# Editing a minibinder against an Amycolatopsis peroxiredoxin

Target, peroxiredoxin from Amycolatopsis (possibly a single domain): MSSELRDHQSNAVATRDEVIHLAGKELPDIAVPVTTAPEPRSLRDLARSTARLVVYAYPSIGAPDREPITSDWKSIPGAFGCTAESCGFRDLAATLGELGAGVCGLSTQSPDEQEEAAQRLALGFPLLSDRDHAITGELRLPVWSAGGPDGPGLLKRFTMVTDGTVIQHVFAPVPDPATHAADVVAWLRENPR

Starting binder: MTLYEFFKNMPIDEFEELMKELDRIKKEIRRRYGHESELYLHFQNFYDFAQETLIWRKEAARR

Computed backbone of the complex, before any changes:
């Protein structure tokens, strides 16, 4: 019994079973802090401004001068990779735009943490802060708890791709965060609107 | 010396060469055992830790 608790809530790797319910759902109209504007924005608002929206969910973008959330972060599958994933989407944002897709990141990190990351990594697209789990709860997104069951609730790593405001496809698991944006580009090329 | 201190002090050119070898091994593990295998999942997380450290070091060198 105890090993089953570690399998689903102790690491950041999203399984297909945890995200299969998302396809066909409409993005919620829940406004949260966003790095690209002073006013909160919703996923639905972002999706309305583009033909398709790529929403990549991630646990936590670290910083050079900040300790990881837990001392065992190096040993937790899927915990690292957020920086490389974000850089991949940054580097391919123009290509995604040519394919009709906007990009945003989604996490439960604080707005201040996301602003620091966006500035340091030169991310031109929005990061949305679901600190209060409002979007997470509404869509029943997969979460895990760093540092045991009472630790901060973090999103697992997965990516949603929309058609308009409706979730069309979900990537889970994400096998390699550093190359994931290229996998999304390849998928969009094979699945035009 | 922690693994983090090791990566922080490794000459960047040597670190980049190490990352090429780690990438080759990562891809072989994925090919042989699949990306859902326990071995791949843990190796990928280690790889991402190393890569994040290298990214930060290269950003600091540009400043």

Every structure here was computed, and every outcome reflects a predicted interface score rather than a measured affinity.

## Step 1: E36L+E59K

E36L+E59K was a predicted loss, so the starting design remained the incumbent. The binder's loop residue E36 had rested on target P173, while E59, on helix 3, had grazed target R120 and L121. The variant could not be placed reliably. Lysine near arginine may have been unfavorable, but neither edit was tested alone.

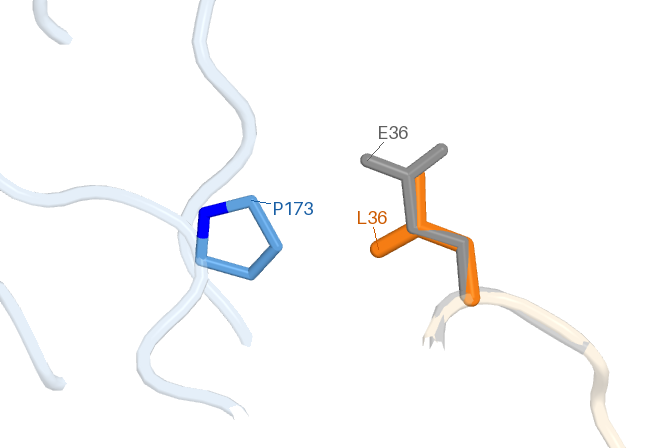
E36L overlaid on the earlier pose, with the old side chain in gray, the new one in orange and target P173 in blue. Each close-up shows one of several predicted models, with close polar atoms joined by dashes; only those that persist from model to model count as bonds in the text.

## Step 2: F49L

F49L made a poorer predicted binder and was dropped. On binder helix 3, F49 had lain against target K74 and F80; with leucine, no dependable pose emerged. Leucine is also hydrophobic, which suggests that the ring's size and shape mattered.

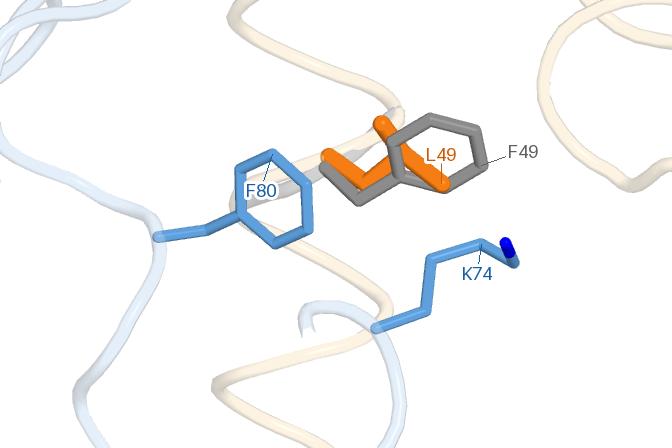
F49L overlaid on the earlier pose, beside target K74 and F80.

## Step 3: H35Y+E38D

H35Y+E38D brought a large predicted gain and became the incumbent. In the binder's loop, H35 had touched target P175, whereas Y35 covered both P173 and P175. Position 38, on helix 3, made no lasting target contact in either form. Elsewhere, binder E36 left P173, and Q44 lost its hydrogen bond to target D176.

Aromatic rings stack well against proline, making the broader loop contact a plausible explanation, although the gain belonged to the pair.

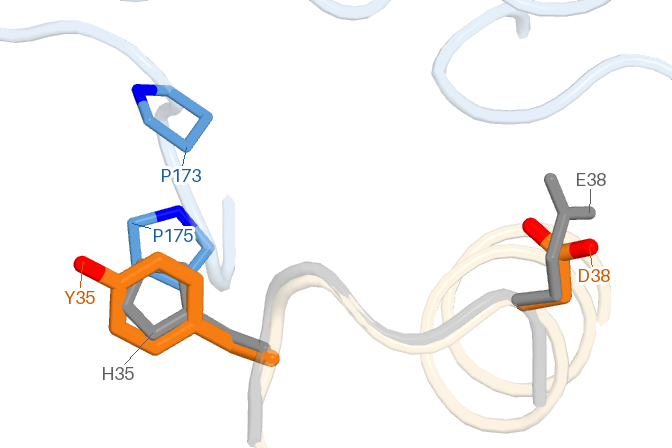
H35Y+E38D, with target P173 and P175.

## Step 4: I29L+Q44N+W56F

I29L+Q44N+W56F left the score about level and was not kept. Position 29, on binder helix 2, stayed off the interface. On helix 3, the shorter N44 only brushed target D176 and P177, where Q44 had packed. F56 retained tryptophan's contacts with target A63 and P64 but lost G62. Binder E59 settled against target R120, perhaps offsetting those losses.

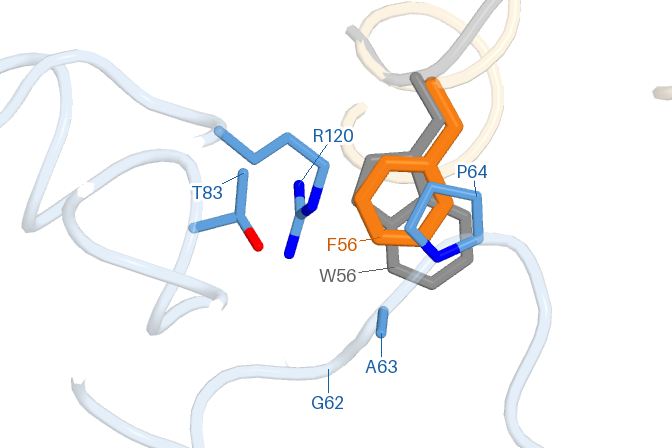
W56F among target G62, A63, P64, T83 and R120.

## Step 5: D13E+K26Q+D38E

D13E+K26Q+D38E was far inferior by the score and was discarded. Binder D13 and D38 had made no stable target contacts, but K26, on helix 2, had formed a salt bridge with target D176. Neutral glutamine cannot supply that charge pairing. This may be why the variant lacked a reliable pose, though K26Q was not isolated.

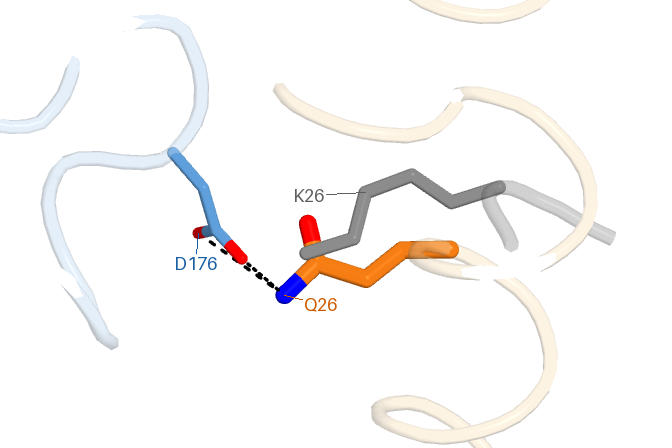
K26Q beside target D176.

## Step 6: E59D

E59D was predicted to impair binding severely, and the incumbent stood. The edit kept the negative charge and shortened this helix 3 side chain by a carbon. Both versions only skimmed target R120, so the contacts did not explain the loss.

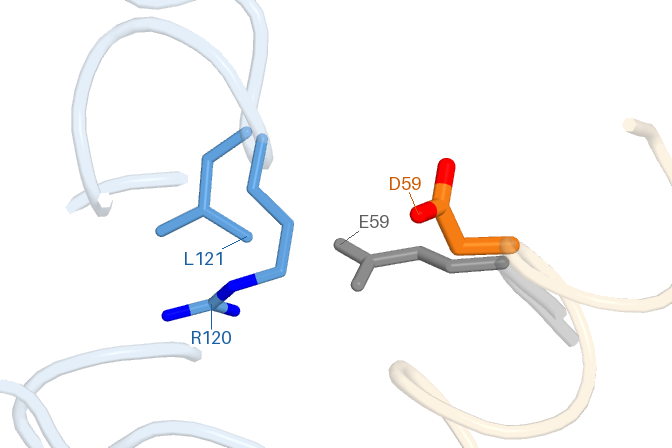
E59D near target R120 and L121.

## Step 7: R30E+L41I+D48G

R30E+L41I+D48G produced a large predicted loss and was rejected. On binder helix 2, R30 had leaned on target P175, a contact E30 lacked. On helix 3, I41 still met target V13 and P77. D48 had contacted target F80, G81 and P177, whereas G48 scarcely reached F80. Lost packing and glycine's tendency to weaken helices could both have contributed.

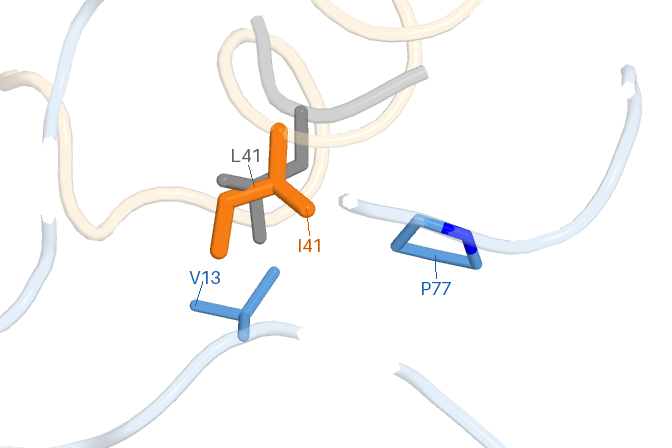
L41I with target V13 and P77.

## Step 8: E52W

With E52W, the design became a much poorer predicted binder, so glutamate stayed. On binder helix 3, E52 had fitted against target F80 and T83 and hydrogen-bonded to T83. The variant had no trustworthy placement. Tryptophan probably could not reproduce that polar contact, and may have been too bulky.

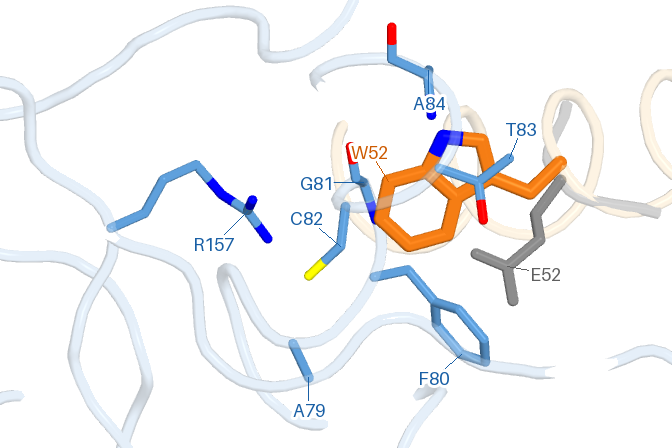
E52W overlaid on the earlier pose, with target A79 through A84 and R157.

## Step 9: F49Y+E52Q+E59Q

A large predicted loss followed F49Y+E52Q+E59Q, and none of the edits was kept. They added a hydroxyl to the binder ring facing target K74 and F80, and removed the charges beside target T83 and R120. Each change was chemically modest, yet together they left no reliable pose from which to assign blame.

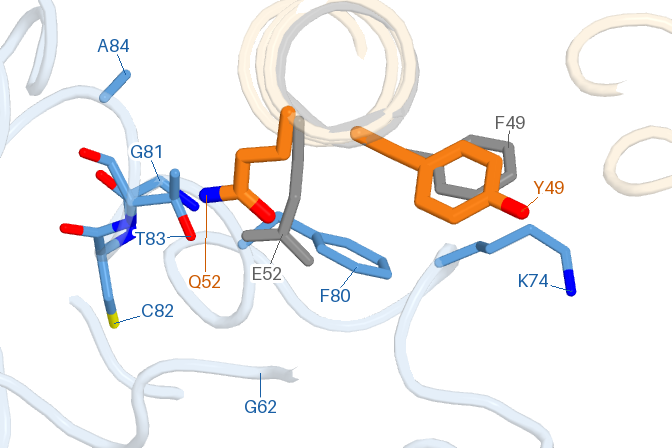
F49Y+E52Q overlaid on the earlier pose, with target G62, K74 and F80 through A84.

## Step 10: D48S

D48S was predicted to improve binding and joined H35Y+E38D in the incumbent. On binder helix 3, D48 had sat close to another negative charge, target D176. Serine kept the contact with target F80 while giving up G81 and P177, and binder Q51 gained a contact with target A84.

Relief of charge repulsion was a likely cause. Glycine had also removed the charge in step 7, but it had little contact with F80 and came with other edits.

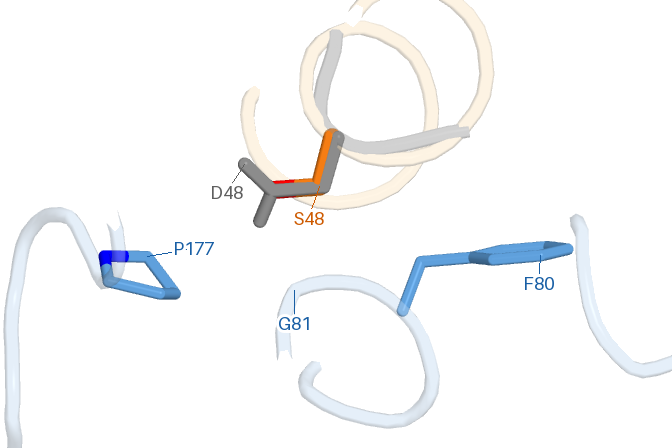
D48S with target F80, G81 and P177.

## Step 11: E52N+E59D

E52N+E59D scored far below the new incumbent and was set aside. Binder N52 still hydrogen-bonded to target T83 but no longer packed against it or F80. In the incumbent, E59 had formed a salt bridge with target R90, which the shorter D59 lost. Binder Q51 also left target A84. Because E59D alone had already been costly, the effect of E52N remained uncertain.

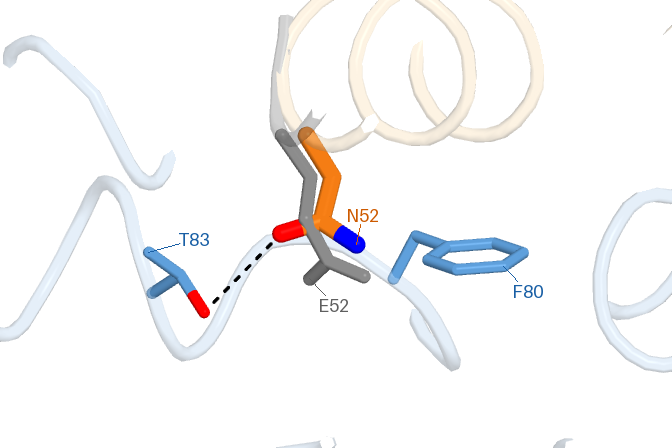
E52N beside target F80 and T83.

## Step 12: Y35F

Y35F was roughly neutral by the score, and the incumbent kept tyrosine. Phenylalanine in the binder's loop covered the same target prolines, P173 and P175, suggesting that the ring did the work and the hydroxyl added little.

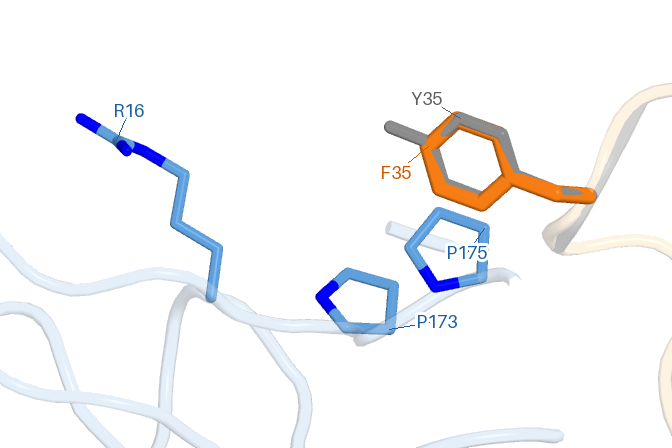
Y35F with target R16, P173 and P175.

## Step 13: L3D+T53I+E59I

L3D+T53I+E59I proved superior by the score, and all three edits were carried forward. On binder helix 1, L3 had packed against target K74; D3 formed a salt bridge with it. Position 53, on helix 3, had no persistent target contact before or after. I59 gave up the salt bridge to target R90 and lightly touched R120 and L121.

The new charge pair may have helped, as may isoleucine's better fit to a helix than threonine's, but the contributions were not separated.

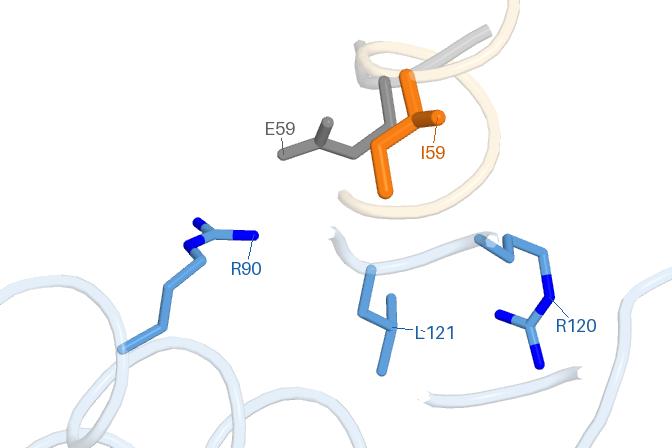
E59I near target R90, R120 and L121.

## Step 14: N45L+E52K+W56F

N45L+E52K+W56F was a far poorer predicted binder and went no further. Binder N45, on helix 3, had hydrogen-bonded to the backbone of target W73, K74, I76, A79 and F80, which leucine's side chain cannot do. E52K reversed the charge beside target T83, and W56F shrank the ring against target G62, A63 and P64.

No convincing pose remained. Since W56F had been part of a neutral change in step 4, the other edits were the likelier causes.

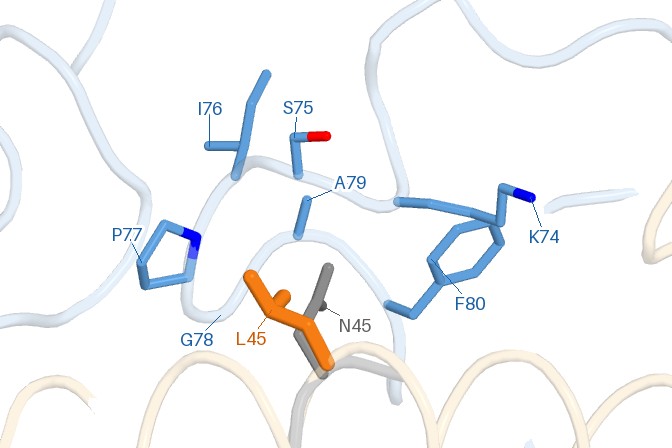
N45L overlaid on the earlier pose, beside target K74 through F80.

## Step 15: Y35M+F49T

Y35M+F49T was predicted to impair binding greatly, leaving the incumbent in place. Binder M35 still reached target P173 and P175, while T49 kept target F80 but lost K74. Binder D3 lost its salt bridge to K74, which now touched binder Y4, and Q44 came away from target D176 and P177. Removing both aromatic rings may have loosened the wider interface.

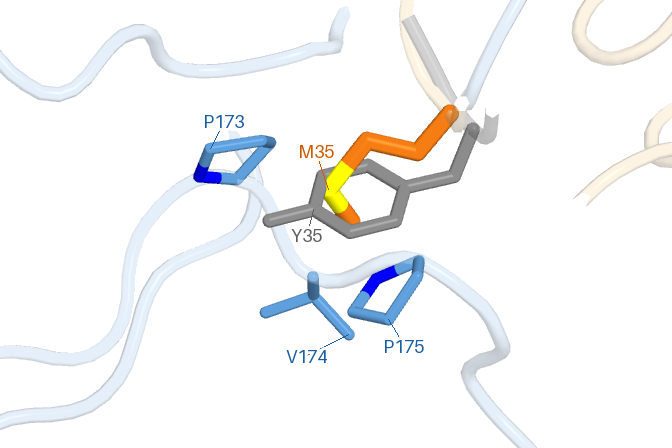
Y35M with target P173, V174 and P175.

## Step 16: H42I+F49Y+E52S

H42I+F49Y+E52S gave a large predicted loss and was not adopted. The binder took a different pose, in which these helix 3 positions lost their contacts with target P77, K74, F80 and T83. I42 found no steady partner, Y49 grazed target G124, and S52 lay against G124 and hydrogen-bonded to its backbone. The new contacts apparently could not replace the old.

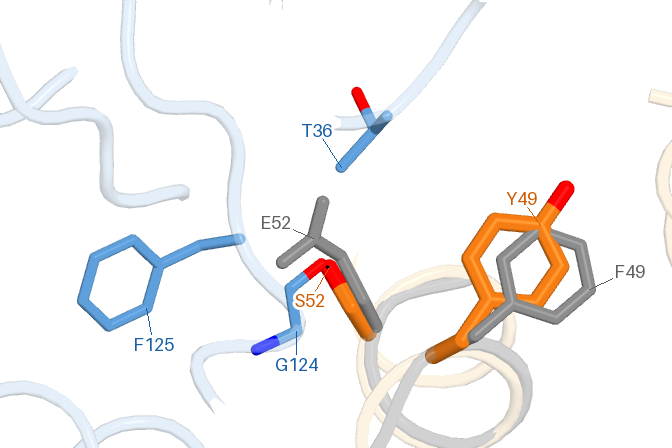
F49Y+E52S with the old binder overlaid on the new pose, near target T36, G124 and F125.

## The resulting design

The best design came from step 13 and carried L3D+H35Y+E38D+D48S+T53I+E59I. It was far superior to the start by the score, with a confidently predicted interface.

Final binder: MTDYEFFKNMPIDEFEELMKELDRIKKEIRRRYGYESDLYLHFQNFYSFAQEILIWRKIAARR

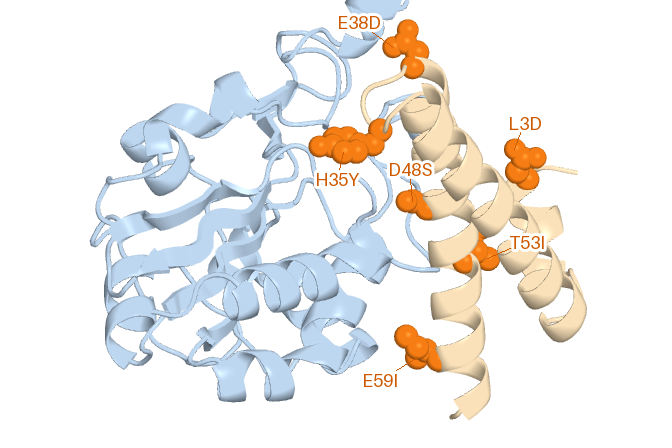
The final complex, with the target in pale blue, the binder in pale orange and side chains changed from the start as orange spheres.

## What this target wants from a binder

The predictions favored an interface carried by binder helix 3. At its center, N45 offered a polar amide to the target backbone, F49 set a phenyl ring against target K74 and F80, and E52 combined packing with a hydrogen bond to target T83. Around them, binder L41 and H42 covered target P77, and W56 lay on the target's G62 to P64 loop.

Near target P173 and P175, the predictions favored tyrosine or phenylalanine at binder position 35, with R30 and Y40 also on P175. Beside target D176, they favored positive K26 and a small, neutral serine at 48. An acid at binder position 3 complemented target K74, though its support came only from a combined edit.

The clearest changes to avoid were F49L, E52W and E59D, each a predicted loss alone. Every variant replacing F49 or E52 fared worse, and combined edits also argued, less directly, against removing N45, K26 or R30.